A minibinder against an archaeal RNA 2',3'-cyclic phosphodiesterase

The surface that this 66-residue minibinder covered on its target, an archaeal RNA 2',3'-cyclic phosphodiesterase, was built mostly of strands and loops. Aromatic and aliphatic side chains lay there among arginines, lysines and histidines.

Target sequence: MRAFISLDLPAEIIKEIKKIQNALPKFVGKKTESENLHLTLKFLGEVSEEKIEQIRENLKKIKLSPRDDSSKDIQGGHENLQAGDTAVPSGEPQKFQVSIDSIGVFSKKVIRIVWLHLTNCDALQREIDEKLSDLFGKEQRFMGHLTIARVKNIKNSPRDDSSKDDTAVPSGEPKKEFLEKLKKIKIPKINFMVENFKLKSSTFKSEGPVYEDIEIYNLK

Starting binder sequence: ELRFYPYNYSPEEAKKIAKQYSRYIIGGDELDLENDGDVKDLVQILLGVDDEEEIEEIAKKYFPKQ

Predicted complex (target, then binder):
């Protein structure tokens, strides 16, 4: 079966994300559907039933302490190097707060993916990597993000039902205009408590992928 | 402010990742390695390439259609 580990979003947060999606500049492509908004912490790929049982057992061993958000330090090289910068593996796994704080793209020149940055996910992701290190390689670079749109094309004046003539001509730099409009989108402070993470399966159906919960891991 | 964060894998590393997973999940949509647009999205995300011709060249070389 095809499996992955993810965070789902509270319904009120999904509503806030939809407002951001509606504020996006016009583009040809797809906005991520509300039921598909999630953060993937780790892709597991195709896994056997035996491997699923090993994954489930190892994920139950995850330990996570809350991160002290006042301990942020931008200078490296001292002994207390943000050991609390991220949650540490101790005791019962604790709930933690995530913020959506900014909007991003992977390239200014070739705009394909528009995403929102999610803070404070690194500690849980590292603990997942550690508990699964006998089964899977670790993520080389993890960055908490949530894709909100996939862009196929950006045009200045797409044809619409109100176009009465053929003078609508694309202007010179629609990508620059798209990026400038994107920069002007105000991202409100969106905070939510992560109360669980999930092991999920993915099955492709005639109407698209269907995700099912294999197991829910509640945080305290 | 607008954020930028490419993963910067090599083409060989990206091919191993794609081969291991057969599909890649982005924003709740699975990437189909038989779909040209999805392969180009994967190439941009994993390698951090900023040039459309280079994306297409890498896609053809490392992710050819059957």
């Amino acid at each position: 079966m095809r499996a992955f580990i993810s965070l789902d979003l509270p319904a009120e947060i999904i509503k806030e994300i939809k407002k951001i999606q509606n504020a996006l500049p016009k583009f040809v492509g797809k906005k991520t559907e509300s039921e598909n908004l999630h953060l993937t912490l780790k892709f597991l790929g195709e896994v056997s039933e035996e491997k699923i049982e090993q994954i489930r057992e190892n994920l139950k061993k995850i330990k996570l302490s809350p991160r002290d958000d006042s301990s942020k330090d931008i200078q490296g090289g001292h002994e207390n190097l943000q050991a609390g910068d991220t949650a540490v593996p101790s005791g019962e796994p604790q709930k933690f707060q995530v913020s959506i704080d900014s909007i991003g793209v992977f390239s200014k020149k070739v705009i394909r993916i528009v995403w929102l940055h999610l803070t404070n996910c690194d500690a849980l992701q590292r603990e997942i990597d550690e508990k699964l290190s006998d089964l899977f390689g670790k993520e080389q670079r993890f960055m908490g993000h949530l894709t909100i749109a996939r862009v196929k094309n950006i045009k200045n004046s797409p044809r619409d039902d109100s176009s009465k003539d053929d003078t609508a001509v694309p202007s010179g730099e629609p990508k620059k205009e798209f990026l400038e409009k994107l920069k002007k989108i105000k991202i409100p402070k969106i905070n939510f408590m992560v109360e669980n993470f999930k092991l999920k399966s993915s099955t492709f159906k005639s109407e698209g992928p269907v995700y099912e919960d294999i197991e829910i891991y509640n945080l305290k | 402010e607008l954020r930028f964060y490419p993963y910067n894998y090599s083409p060989e590393e990206a091919k191993k990742i794609a081969k291991q997973y057969s599909r890649y999940i982005i924003g709740g949509d699975e990437l189909d390695l038989e779909n040209d647009g999805d392969v180009k999205d994967l190439v941009q995300i994993l390698l951090g390439v900023d040039d459309e011709e280079e994306i297409e060249e890498i896609a053809k070389k490392y992710f050819p259609k059957q």

Every structure and effect described here came from computation, not measurement. Each variant was made from, and compared with, the current lead, initially the starting binder.

The first replacement was binder Tyr21 to Phe. This loop tyrosine lay against target Phe43, Leu44 and Gly45 and hydrogen-bonded to the Phe43 backbone. All told, the variant was predicted to bind about as well as the current lead, which stayed. Phenylalanine lost the hydrogen bond but kept the packing, suggesting that the hydroxyl was dispensable.

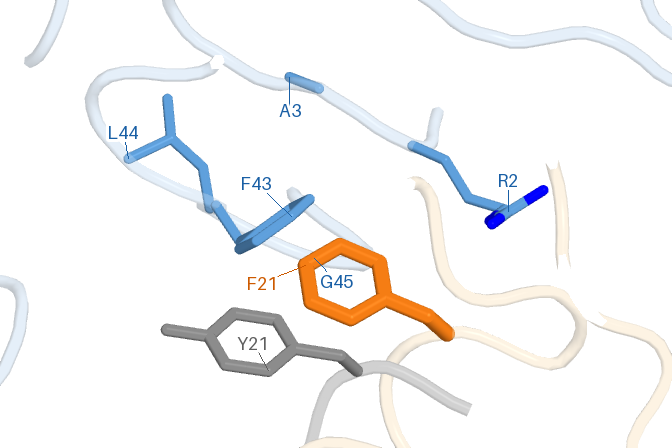
Binder Tyr21 to Phe, with the old side chain gray, the new one orange, and target residues including Phe43, Leu44 and Gly45 blue. Only one of the repeated predictions is pictured each time, with dashes for its possible hydrogen bonds; the discussion ignores those that don't recur across predictions.

Binder Leu2 to Phe was paired with Asp50 to Thr. The leucine nestled among target Ile103, Gly104, Val105, Leu182 and Lys183; the aspartate hydrogen-bonded to target Ser107 and touched Lys109. If both were replaced, binding was expected to be comparable, and neither change was kept. Phenylalanine occupied much the same site, reaching target Leu179, while threonine rested on Ser107.

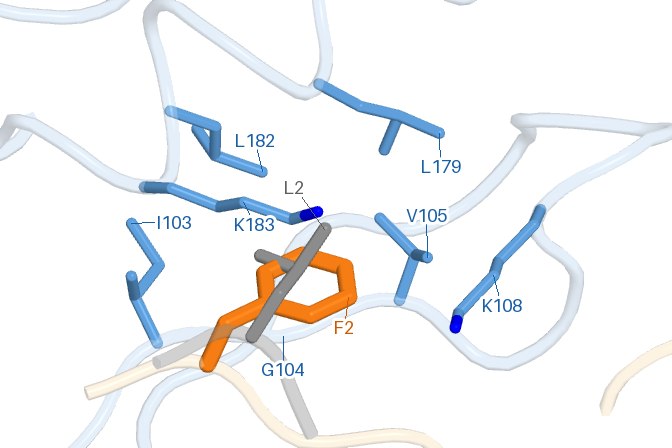
Binder Leu2 to Phe, with target Ile103, Val105, Leu179 and Leu182.

Binder Arg3 to Tyr came with Ile25 to Leu. The arginine formed a salt bridge with target Asp101, contacted Ser102, Trp115 and His117, and paired its backbone with Ile103 and Val105. The isoleucine touched target Phe4 and Phe43. With these replacements, the modelled complex held about as before, and the current lead stayed. Tyrosine only grazed target Val105 and leucine retained just Phe43, though a new hydrogen bond from binder Tyr9 to target Glu139 may have partly compensated.

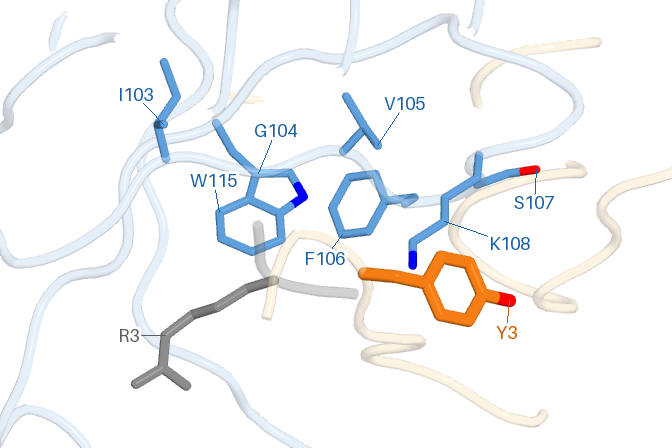
Binder Arg3 to Tyr, with target Ile103, Val105 and Trp115.

Binder Lys40 to Ala was combined with Asp50 to Glu. The helical lysine lay against target Arg112, and the loop aspartate met target Ser107 and Lys109. Introducing the pair gave a large improvement in predicted binding, and this variant became the current lead. Alanine scarcely reached Arg112, glutamate rested on Ser107, and binder Tyr7 gained hydrogen bonds to target His145 and the Met143 backbone. Better seating of that tyrosine may have helped, but neither replacement could be credited alone.

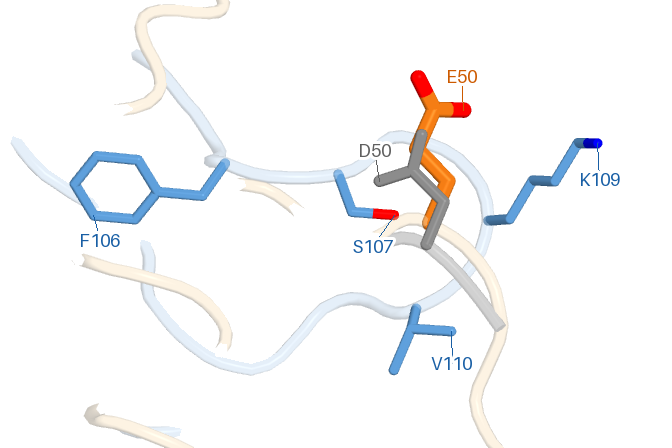
Binder Asp50 to Glu, with target Ser107 and Lys109.

Binder Tyr21 to Val removed a ring that now lay on target Phe43 and Gly45. Predicted binding trailed far behind that of the current lead. Valine only brushed target Phe43 and Leu44, and binder Tyr24 also lost its hold on Phe43. Since phenylalanine had been tolerated, this patch probably needed the reach and flat face of a ring.

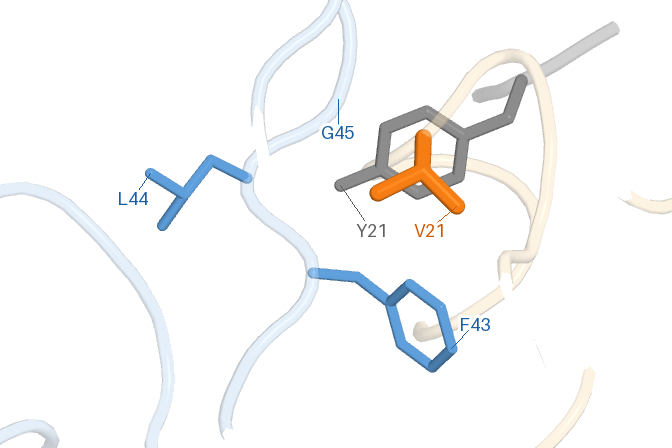
Binder Tyr21 to Val, with target Phe43, Leu44 and Gly45.

Binder Gly27 to His altered a loop residue whose backbone hydrogen-bonded to target Thr147. Under this replacement, computed affinity moved sharply downward. No reliable bound arrangement emerged; a side chain may have obstructed the close approach of the two backbones.

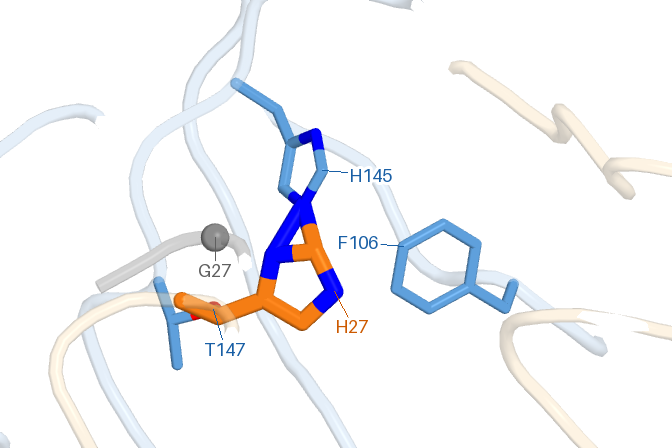
Binder Gly27 to His, with target Phe106, His145 and Thr147.

Binder Pro6 to Trp enlarged a loop residue that only skimmed target Phe106. All told, the variant was predicted to bind more weakly. Tryptophan made no better contact, and binder Tyr7 lost its packing and hydrogen bond with target Met143. The rigid proline probably helped to position its neighbour.

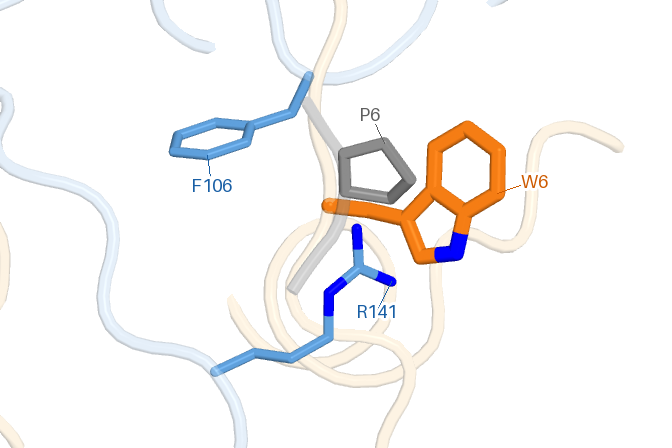
Binder Pro6 to Trp, with target Phe106 and Arg141.

Binder Tyr24 to Val accompanied Gln44 to Asp. The tyrosine touched target Phe43; the glutamine lay against target Phe106 and Arg112 and hydrogen-bonded to the Val110 and Arg112 backbones. If both were replaced, binding was expected to be far poorer. The binder could not be placed with confidence. Aspartate lacks glutamine's reach and hydrogen-bond donor, but the missing ring may also have mattered.

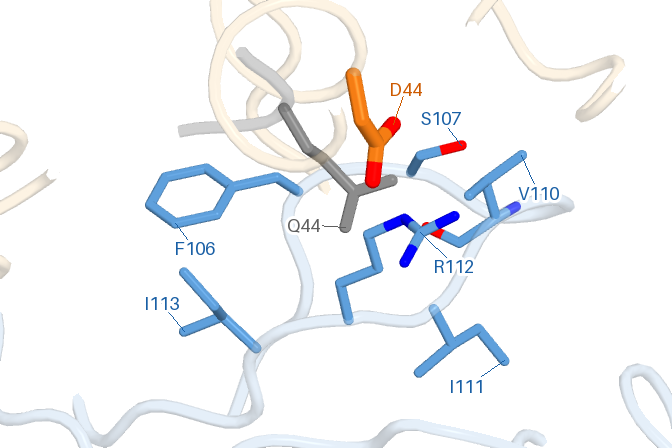
Binder Gln44 to Asp, with target Phe106, Val110 and Arg112.

Binder Tyr7 to Asp was joined by Gly27 to Asn. The tyrosine sat among target Phe106, Arg141, Phe142, Met143 and His145, while the glycine bonded to target Thr147. Owing to these replacements, the modelled complex weakened greatly, and its geometry became uncertain. Either an emptied aromatic site or crowding near Thr147 could have been responsible.

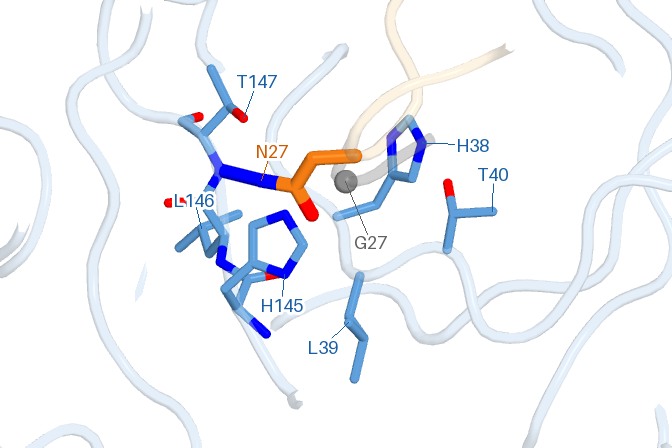
Binder Gly27 to Asn, with target Thr40, His145 and Thr147.

Binder Glu13 to Leu replaced a helical residue that formed a salt bridge with target Arg141. Introducing it brought a steep decline in predicted binding. Leucine merely grazed target Gln140, and binder Tyr7 lost its hydrogen bonds to target Met143 and His145. The charge pair probably steadied the target loop beside that tyrosine.

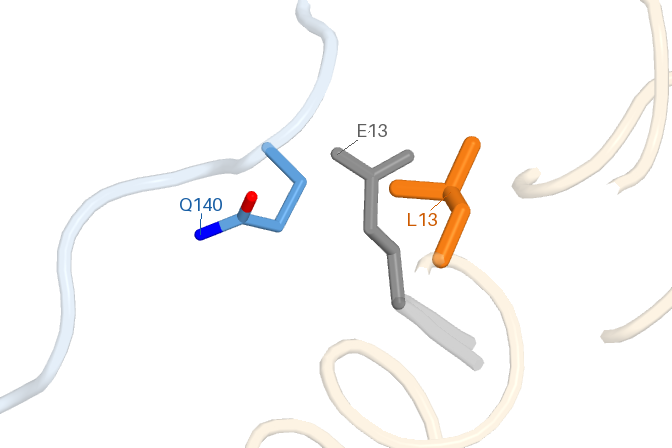
Binder Glu13 to Leu near target Gln140, with the old binder laid onto the new pose.

Binder Leu2 to Gly came with Arg23 to Lys. The leucine occupied the site around target Ile103, Val105, Leu179 and Leu182; the arginine touched target Phe204 and the like-charged Arg2. Predicted binding fell far short of that of the current lead, with no dependable structure. Loss of nonpolar packing at position 2 was a plausible cause, though the lysine's effect could not be separated.

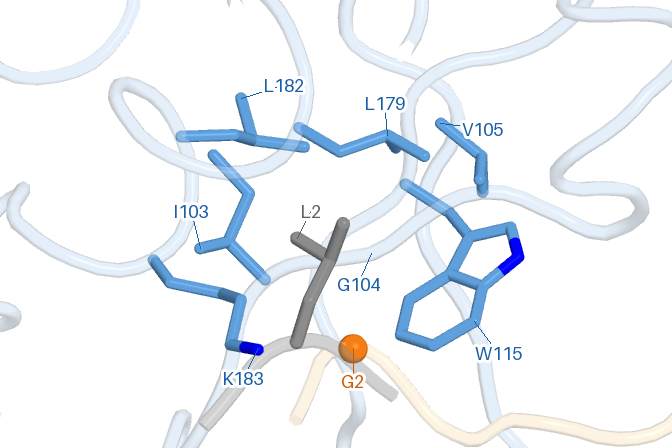
Binder Leu2 to Gly, with target Ile103, Val105, Leu179 and Leu182.

Binder Ile25 to Leu, Glu50 to Gln and Glu52 to Ala were made together. On the target, the isoleucine contacted Phe4, Thr40 and Phe43, while the glutamates respectively touched Ser107 and skimmed Val110. Under these replacements, computed affinity dropped a long way. Glutamine gained hydrogen bonds to target Phe106 and Ser107, but leucine kept only Phe43, alanine stayed peripheral, and the binder shifted, losing contacts near its amino terminus. Leucine had been tolerated in another combination, so it could not simply be blamed.

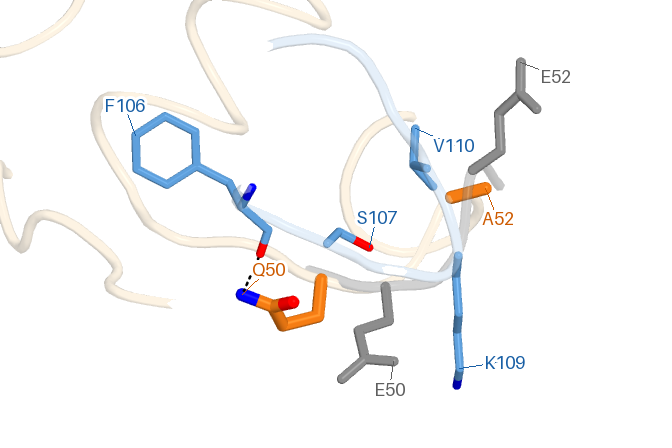
Binder Glu50 to Gln and Glu52 to Ala, with target Phe106, Ser107 and Val110.

Another variant combined binder Leu31 to Phe, Asp36 to Leu and Ala40 to Lys. Leu31 and Ala40 hardly reached target Arg150 and Arg112, respectively, and Asp36 had no steady partner. All told, it was predicted to bind more strongly and became the current lead. Phenylalanine lay against Arg150, which also gained a salt bridge with binder Asp29 and a hydrogen bond to the binder's Glu30 backbone. The restored lysine met Arg112, while Leu36 made no lasting target contact. An aromatic ring suits arginine's flat, charged group and may have contributed, though it was not tested alone.

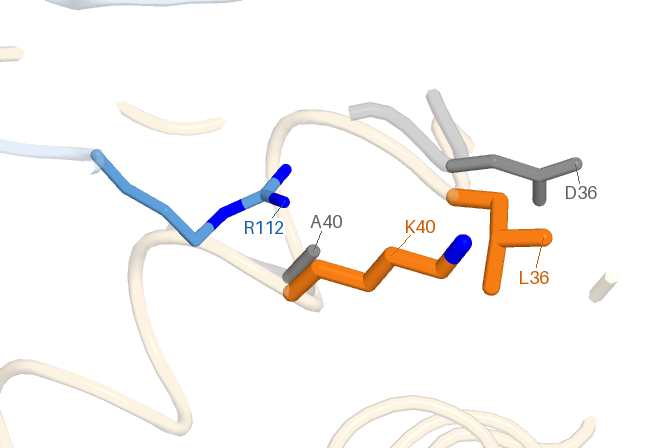
Binder Ala40 to Lys and Asp36 to Leu, with target Arg112.

Binder Phe4 to Tyr, Asn8 to Tyr and Glu52 to Phe followed. The phenylalanine touched target Val105, the asparagine backbone bonded to target Arg141, and the glutamate now contacted target Val110 and formed a salt bridge with Arg112. If all were replaced, binding was expected to be poorer. Tyr4 made only glancing contacts, Tyr8 met target Arg141 and Phe142, and Phe52 met target Thr167 and Val169. The new packing apparently failed to repay the salt bridges lost at binder positions 52 and 13.

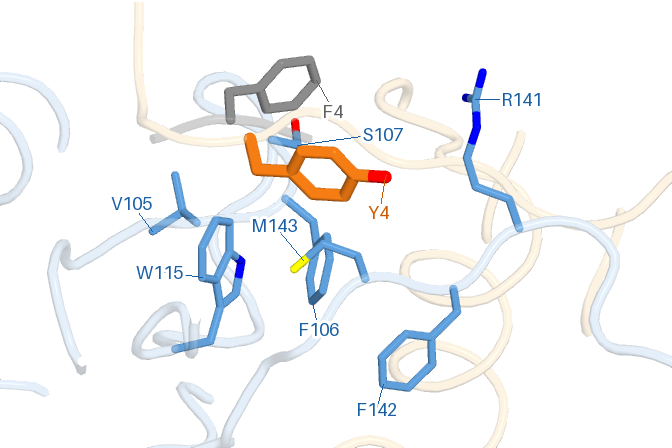
Binder Phe4 to Tyr, with target Val105, Phe106 and Trp115.

Binder Arg3 to His, Phe4 to Tyr and Gly28 to Leu all lay in loops. The arginine rested on target Ser102, Trp115 and His117, the phenylalanine touched target Val105, and the glycine backbone bonded to target Thr40. Owing to this combination, the predicted complex weakened severely and had no trustworthy arrangement. Since changes at positions 3 and 4 had cost less in other variants, bulk at position 28 was a reasonable suspect.

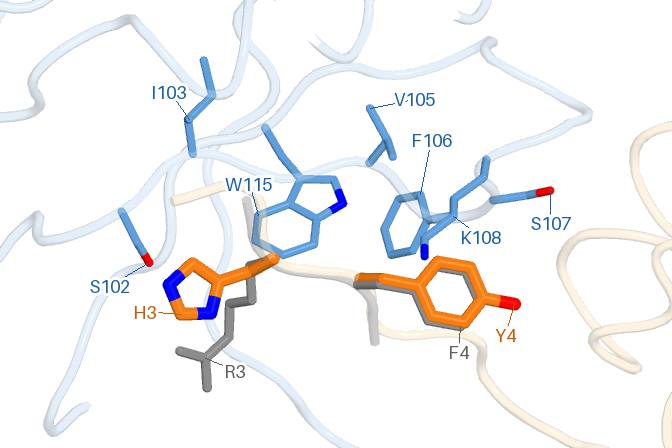
Binder Arg3 to His and Phe4 to Tyr, with target Ser102, Val105 and Trp115.

Binder Asn8 to Ala was combined with Gly48 to Leu and Glu52 to Tyr. The asparagine backbone bonded to target Arg141, the glycine skimmed target Phe106, and the glutamate engaged target Val110 and Arg112. Introducing them produced a large decline in predicted binding. The binder's position was too uncertain to reveal a cause, although a strained loop or the missing charge was possible.

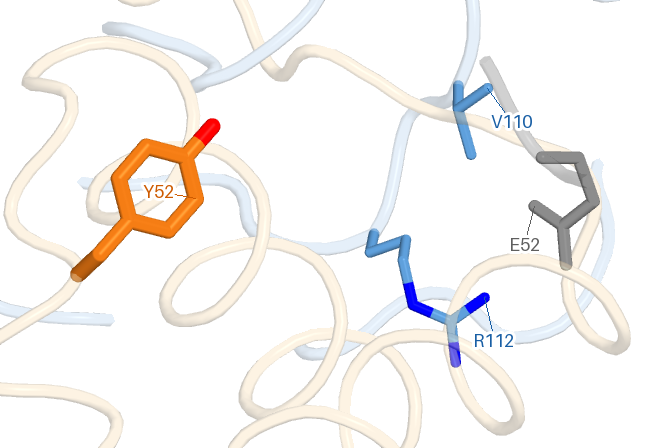
Binder Glu52 to Tyr near target Val110 and Arg112, with the variant laid onto the earlier design's pose.

Binder Gln44 to Val replaced the helical residue that touched target Phe106 and hydrogen-bonded to the Val110 and Arg112 backbones. Computed binding lagged far behind that of the current lead. Valine touched target Lys109 and Val110 without those bonds, the binder shifted, and its Tyr7 lost hydrogen bonds to target Met143 and His145. Together with the aspartate variant, this suggested that a long amide side chain was needed here.

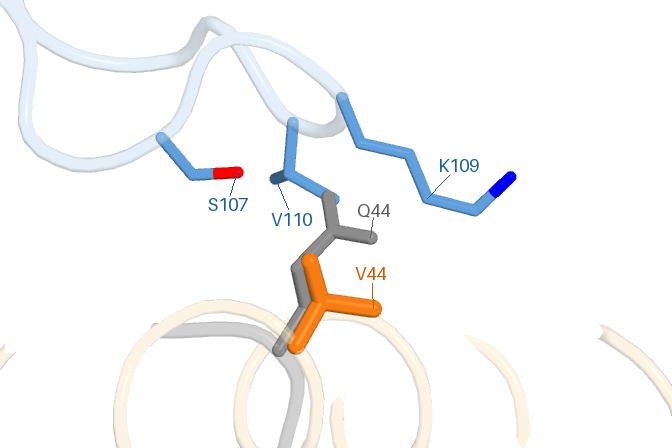
Binder Gln44 to Val near target Ser107, Lys109 and Val110, with the old binder laid onto the new pose.

Binder Glu50 to Asp shortened a side chain lying against target Ser107 and Lys109. Under this replacement, predicted affinity moved upward, and the variant became the current lead. Aspartate kept the Lys109 contact and regained the Ser107 hydrogen bond, probably because its carboxylate sat at a more suitable distance.

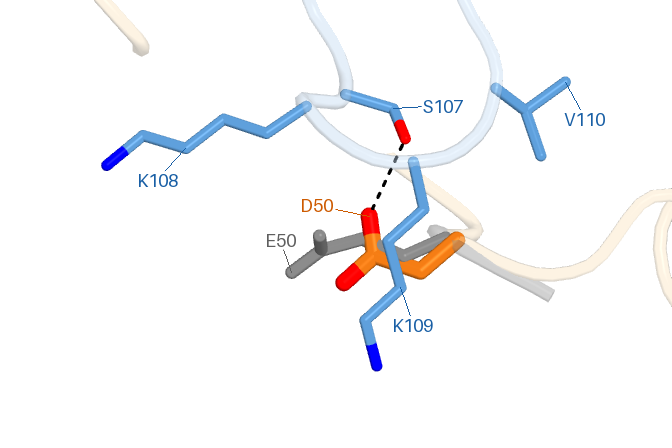
Binder Glu50 to Asp, with target Ser107, Lys108, Lys109 and Val110.

That variant was the best overall, with this sequence: ELRFYPYNYSPEEAKKIAKQYSRYIIGGDEFDLENLGDVKDLVQILLGVDDEEEIEEIAKKYFPKQ

It was predicted to bind far better than the starting binder, yet differed only by Leu31 to Phe and Asp36 to Leu. Both replacements from the early gain, at positions 40 and 50, had been reversed. The contacts did not fully explain this, and their benefit may have depended on the surrounding sequence.

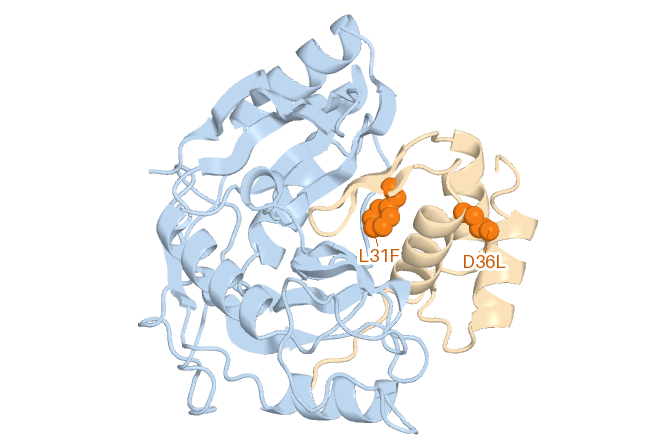
The whole final complex, with the target pale blue, the binder pale orange, and the changed binder side chains Phe31 and Leu36 as orange spheres.

The predictions favored a binder with a sizeable nonpolar residue at position 2, a tyrosine at 7 beside target Met143 and His145, an aromatic ring at 21 against target Phe43, and Phe31 against target Arg150, tested only alongside Leu36. Among binder polar groups, they favored Glu13 opposite target Arg141, the Gln44 amide against the target backbone, and a short Asp50 beside target Ser107. They disfavored replacing binder Pro6 with a bulky ring, adding a side chain at Gly27, or trading the charge at 13 or the amide at 44 for hydrocarbon. Less certainly, since these changes came only in combinations, they also argued against enlarging binder Gly28 or Gly48 and against removing the acid at position 52.